Interviewer: How does a nanobody grip a site where exposed proline, valine and leucine sit beside acidic side chains? One part is greasy, while the other is costly to bury without polar partners.

The target is a DNA-binding protein: MSSKSNWPGHTPLPKGLAAPARRALAHEGIETLEQLAEFGEVELTKLHGMGPVALAQLEDAMEESGISYGTG

The starting nanobody is: EVQLVESGGGLVQPGGSLRLSCAASGSTIIIYMSAWYRQAPGKGRELVAGITRGGRTKYADSVKGRFTISRDNAKNTLYLQMNSLRPEDTAVYYCAFAGAVEPGAPLRDYWGQGTLVTVSS

Designer: The structures and binding effects we discuss are computed, not measured. Numbering runs sequentially along each chain, without an antibody scheme. Every change is to the binder, and is made on and compared with the current lead, the best design so far.

Interviewer: With alanine 98 to isoleucine, does the nanobody still hold on as well?

Designer: No, it is predicted to hold less well. Ala98, in the CDR3 loop, rests against target Pro52 and Val53. The variant has no reliable binding arrangement, possibly because a branched side chain needs more room. Alanine stays.

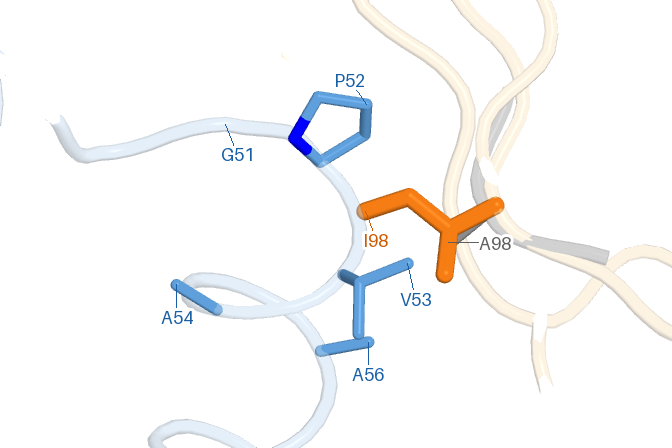
Alanine 98 to isoleucine is overlaid on the earlier pose near target Pro52 and Val53, with the old side chain gray, the new orange and target residues blue. Each close-up shows one of several predicted models, with close polar atoms joined by dashes; the discussion ignores those that don't recur across predictions.

Interviewer: Does aspartate 109 to glutamate undermine what the current lead does well?

Designer: No, the prediction is that it builds on it, so Glu109 is kept. Both versions of this CDR3 residue touch target Pro52 and Val53, but the longer glutamate loses a hydrogen bond to the Val53 backbone. The contacts don't explain the gain.

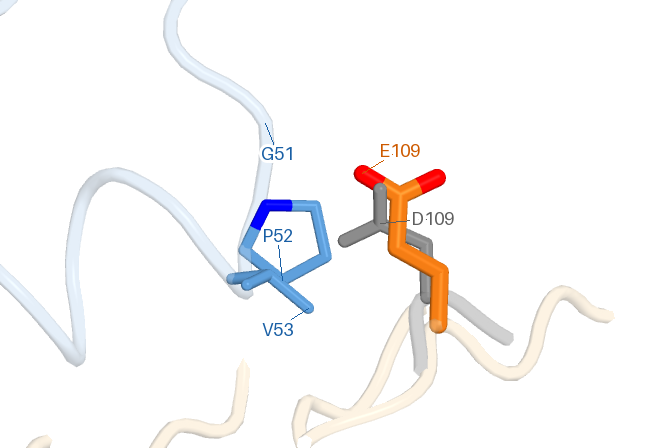
Aspartate 109 to glutamate is shown beside target Gly51, Pro52 and Val53.

Interviewer: Do tyrosine 32 to phenylalanine and leucine 107 to threonine together strengthen or weaken the complex?

Designer: They weaken the modelled complex and are dropped. Tyr32 in CDR1 only grazes target Ala56, while Leu107 in CDR3 covers target Val53. The variant's placement is uncertain. Smaller, polar threonine may cover valine poorly, but either change could be responsible.

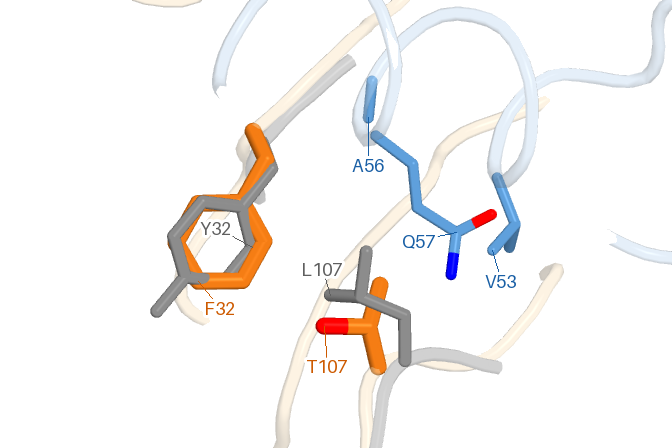
Leucine 107 to threonine and tyrosine 32 to phenylalanine appear with target Val53, Ala56 and Gln57.

Interviewer: What is the expected outcome of threonine 52 to asparagine with glutamate 109 to aspartate?

Designer: Binding is likely impaired, so neither stays. In CDR2, Asn52 hydrogen-bonds to target Glu59, which threonine simply touches, and Asp109 regains its bond to the target Val53 backbone. Added hydrogen bonds need not help, and undoing the earlier gain may account for the loss.

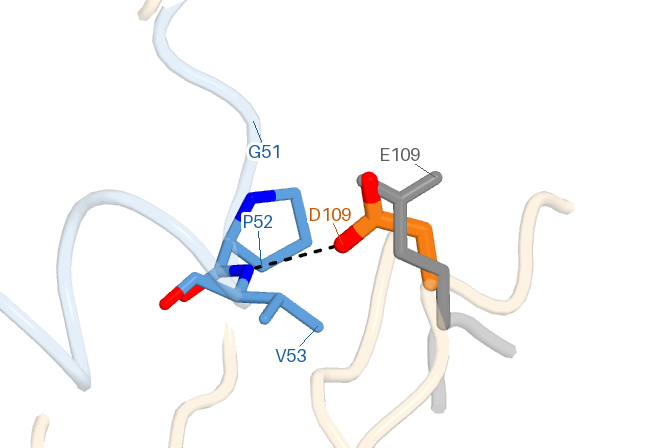
Glutamate 109 to aspartate is shown beside target Gly51, Pro52 and Val53.

Interviewer: How does predicted affinity respond to arginine 56 to serine plus glutamate 109 to arginine?

Designer: It falls sharply, and both are discarded. Arg56 in CDR2 forms salt bridges with target Glu41 and Glu59, which serine cannot make. The other change reverses a charge beside target Pro52 and Val53. No dependable structure emerges, and either could contribute.

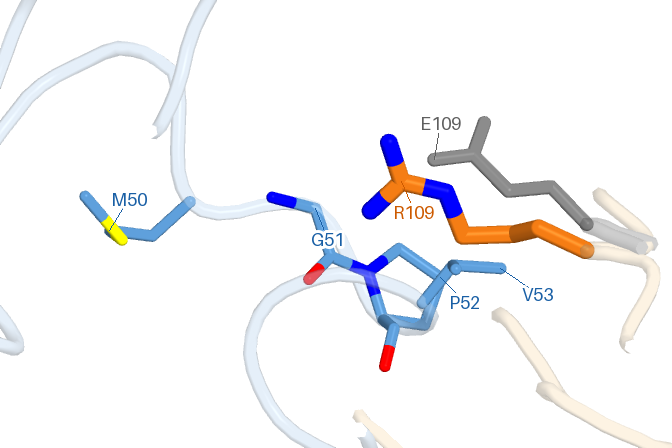
Glutamate 109 to arginine is overlaid on the earlier pose near target Pro52 and Val53.

Interviewer: Does the alanine 98 to methionine variant hold on as well as the current lead?

Designer: No, its predicted hold is far weaker, so alanine remains. Its contact with target Pro52 and Val53 gives way to no clear fit, suggesting that even a flexible side chain is too large here.

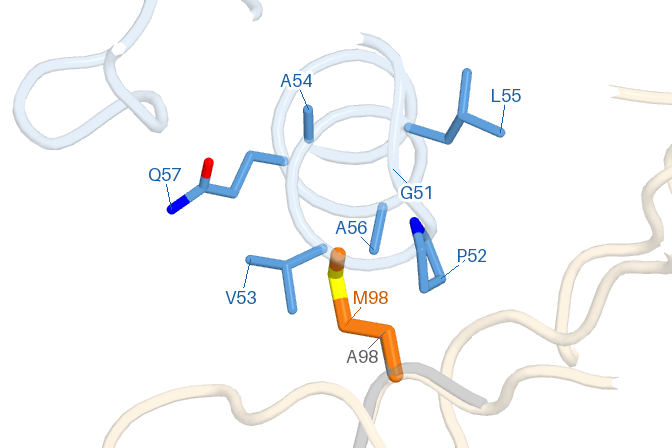
Alanine 98 to methionine is overlaid on the earlier pose near target Pro52, Val53 and Ala56.

Interviewer: Does threonine 52 to alanine with alanine 98 to leucine undermine the current lead?

Designer: Yes, severely in the prediction, and neither is kept. The variant cannot be placed reliably. Shortening Thr52 may sacrifice contact with target Glu59, while leucine may crowd target Pro52 and Val53. This round cannot separate them.

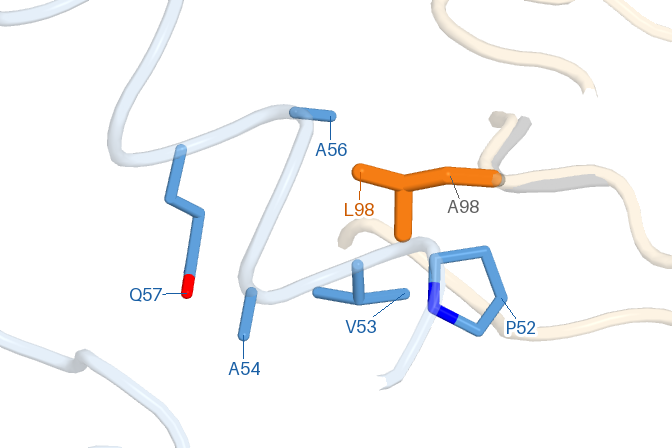
Alanine 98 to leucine is overlaid on the earlier pose near target Pro52, Val53 and Ala56.

Interviewer: Does leucine 107 to isoleucine strengthen or weaken the complex?

Designer: It greatly weakens the computed complex, so leucine stays. Leu107 lies against target Val53, whereas its isomer yields no convincing arrangement. Both are greasy, so shape probably matters: isoleucine, like threonine, branches close to the backbone.

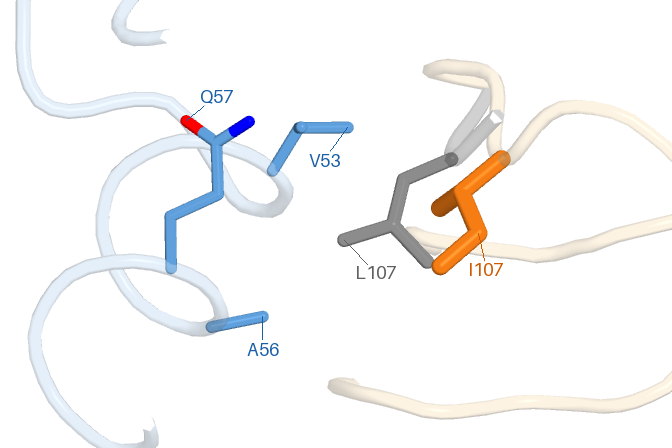
Leucine 107 to isoleucine appears with target Val53, Ala56 and Gln57.

Interviewer: What should we expect from methionine 33 to tryptophan with tyrosine 59 to threonine?

Designer: Binding is likely much impaired, and both are rejected. Met33 in CDR1 nestles against target Pro52, Leu55 and Ala56, while Tyr59 in CDR2 brushes target Thr45. The new contacts are unresolved. A rigid indole may not fit where methionine bends, though losing the tyrosine could also matter.

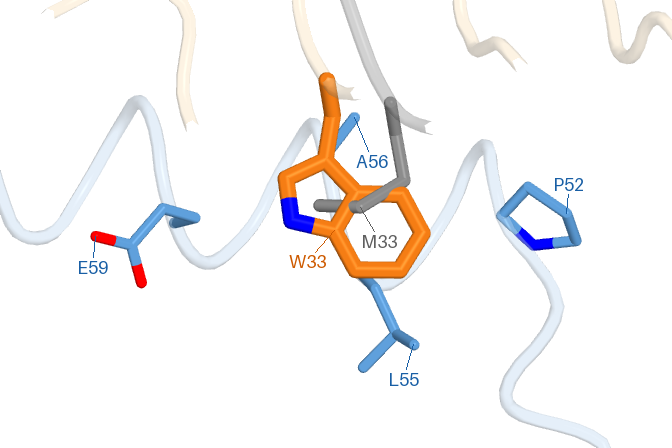
Methionine 33 to tryptophan is shown with target Pro52, Leu55, Ala56 and Glu59.

Interviewer: What happens to predicted affinity with threonine 52 to tyrosine and leucine 107 to tyrosine?

Designer: It rises, and both join the current lead. Tyr52 keeps contact with target Glu59, reaches Leu55 and hydrogen-bonds to Glu41. Tyr107 still covers target Val53, extends to Ala56 and Gln57, and hydrogen-bonds to Asp60. A ring tipped with a hydroxyl plausibly suits a greasy patch edged with acids, though the credit belongs to the pair.

Elsewhere, binder Lys58 gains target Thr45, binder Met33 loses target Ala56, and framework Tyr37 loses contact with target Gly51 and its hydrogen bond to the Met50 backbone.

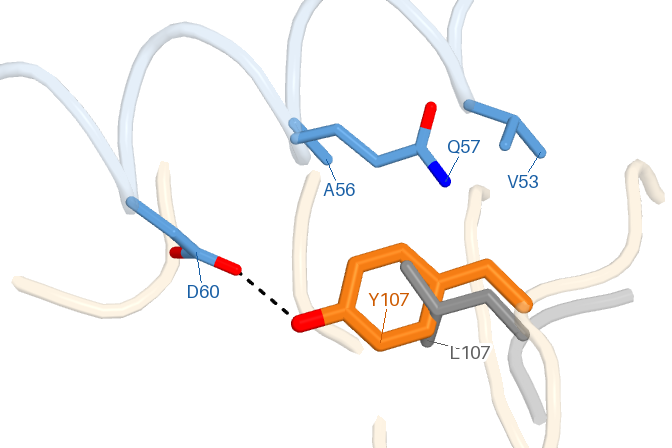
Leucine 107 to tyrosine appears with target Val53, Ala56, Gln57 and Asp60.

Interviewer: With tyrosine 52 to asparagine, does the binder hold on as well?

Designer: No, it is expected to hold less well, so Tyr52 stays. Asparagine hydrogen-bonds to target Glu59 but gives up Glu41 and Leu55. Binder Met33 and Tyr37 recover their lost contacts, yet tyrosine's reach seems worth more.

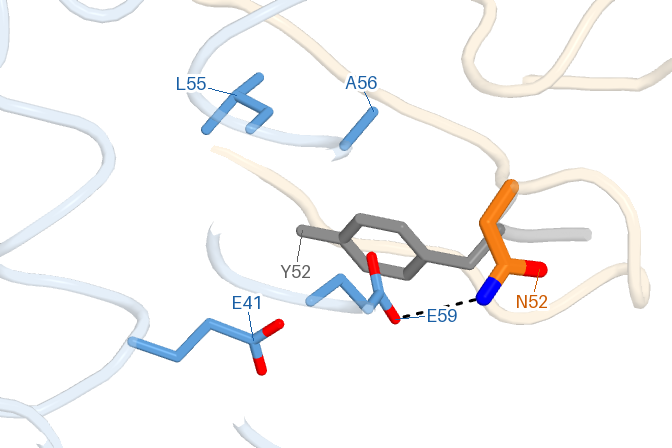
Tyrosine 52 to asparagine is shown with target Glu41, Leu55 and Glu59.

Interviewer: Does alanine 98 to lysine undermine the current lead?

Designer: Yes, predicted binding suffers badly, and alanine is retained. No trustworthy complex emerges. Lysine would bring length and charge against nonpolar target Pro52 and Val53, probably a poor substitute for a methyl group.

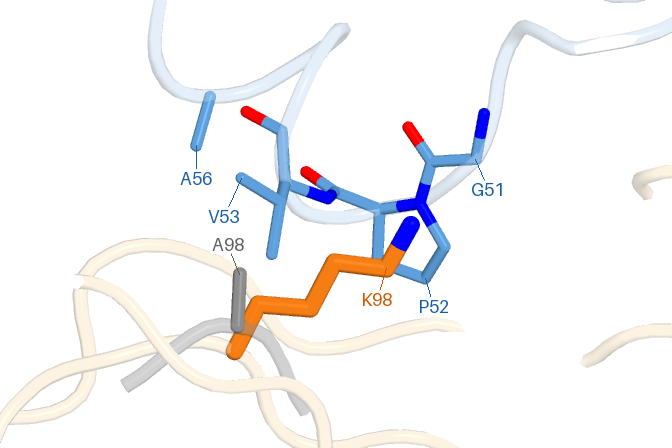
Alanine 98 to lysine is overlaid on the earlier pose near target Pro52 and Val53.

Interviewer: Does lysine 58 to histidine strengthen or weaken the complex?

Designer: It greatly strengthens the modelled complex and is carried forward. Lys58 in CDR2 touches target Glu41 and Thr45, with a salt bridge to Glu41. Histidine instead hydrogen-bonds to Glu41 and lies against it and Val42, while binder Arg56 gains contact with target Tyr69. A compact polar ring may fit this helix better than a flexible charged chain.

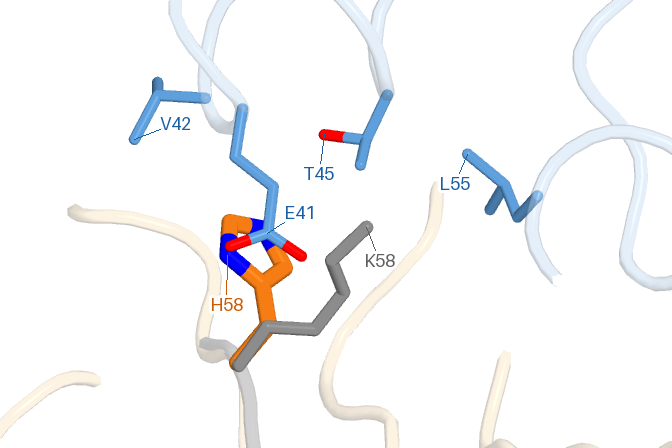
Lysine 58 to histidine appears with target Glu41, Val42 and Thr45.

Interviewer: What is the expected outcome of methionine 33 to phenylalanine with alanine 96 to glutamate?

Designer: Binding is likely far poorer, so neither is adopted. Met33 meets target Pro52 and Leu55, and Ala96 in CDR3 just skims that proline. The variant's position is unclear. A stiff ring, a buried charge or both might be the cause.

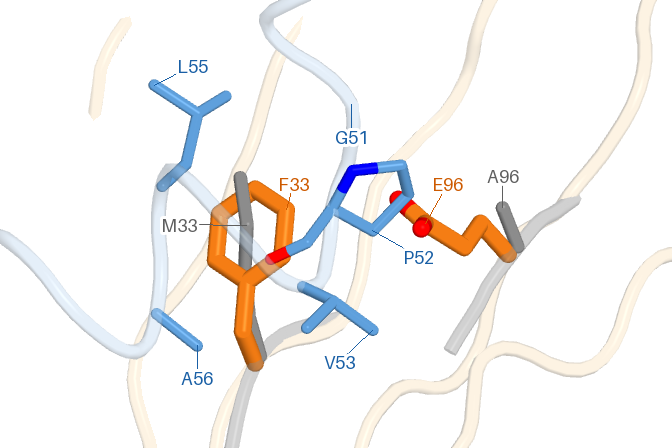
Methionine 33 to phenylalanine and alanine 96 to glutamate are overlaid on the earlier pose near target Pro52 and Leu55.

Interviewer: How does predicted affinity respond to tyrosine 52 to leucine?

Designer: It falls steeply, and tyrosine stays. Tyr52 lies against target Leu55 and Glu59 and hydrogen-bonds to Glu41, while leucine gives no credible arrangement. Polar asparagine costs less, which suggests that these acids favor a hydrogen-bonding neighbor.

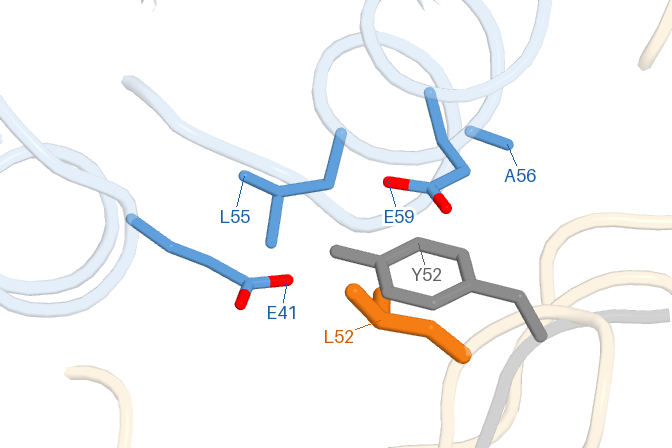
Tyrosine 52 to leucine is shown with target Glu41, Leu55 and Glu59.

Interviewer: Does the alanine 98 to phenylalanine variant still hold on as well?

Designer: No, its predicted hold is much weaker, and it is set aside. Alanine fits against target Pro52 and Val53, but the ring leaves the binding geometry unsettled. Crowding would explain why every larger residue tried here fares worse.

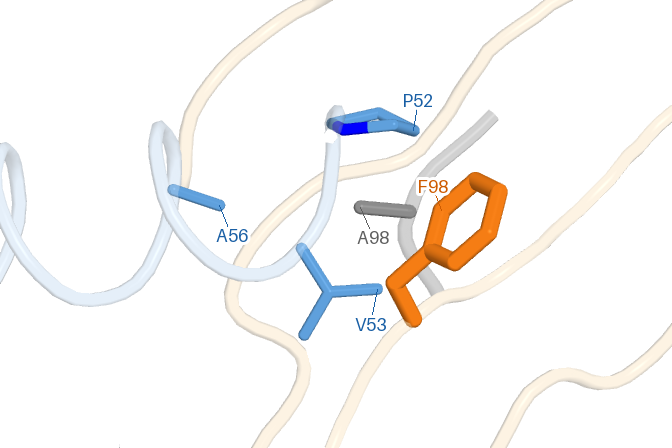
Alanine 98 to phenylalanine appears with target Pro52, Val53 and Ala56.

Interviewer: Which design comes out best overall?

Designer: The one carrying Tyr52, His58, Tyr107 and Glu109. It is predicted to bind far better than the start, with a confidently modelled interface.

Its sequence is: EVQLVESGGGLVQPGGSLRLSCAASGSTIIIYMSAWYRQAPGKGRELVAGIYRGGRTHYADSVKGRFTISRDNAKNTLYLQMNSLRPEDTAVYYCAFAGAVEPGAPYREYWGQGTLVTVSS

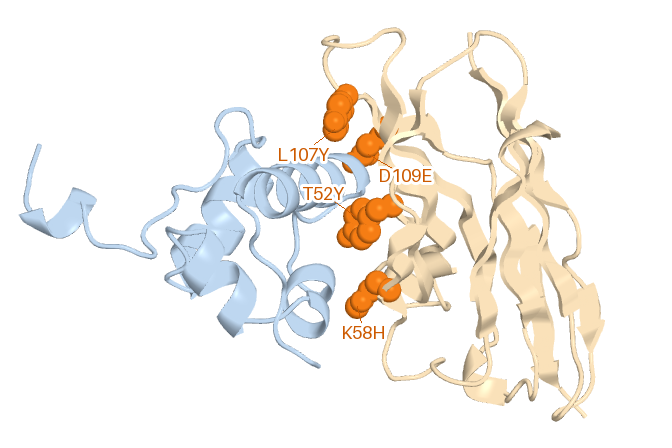
The whole final complex shows the target in pale blue and the binder in pale orange, with side chains that differ from the start as orange spheres.

Interviewer: What does this target want from a binder?

Designer: The predictions favor a close fit around target Pro52, supplied by binder Met33, Ala98 and Glu109 with framework Tyr37 and Trp111. Position 98 does best small, and 109 prefers glutamate to aspartate for unclear reasons. Binder Tyr107 covers target Val53 and reaches Asp60, while framework Leu47 and Asp61 touch target Thr45 and Val42, respectively.

Around target Glu41 and Glu59, they favor hydrogen-bond donors that also offer surface to lean on: binder Tyr52, His58 and positively charged Arg56. They argue against bulk at binder position 98, isoleucine at 107, and leucine or asparagine in place of Tyr52. Aromatic rings at 33, glutamate at 96, arginine at 109 and losing Arg56 also look risky, though that evidence comes only from paired changes.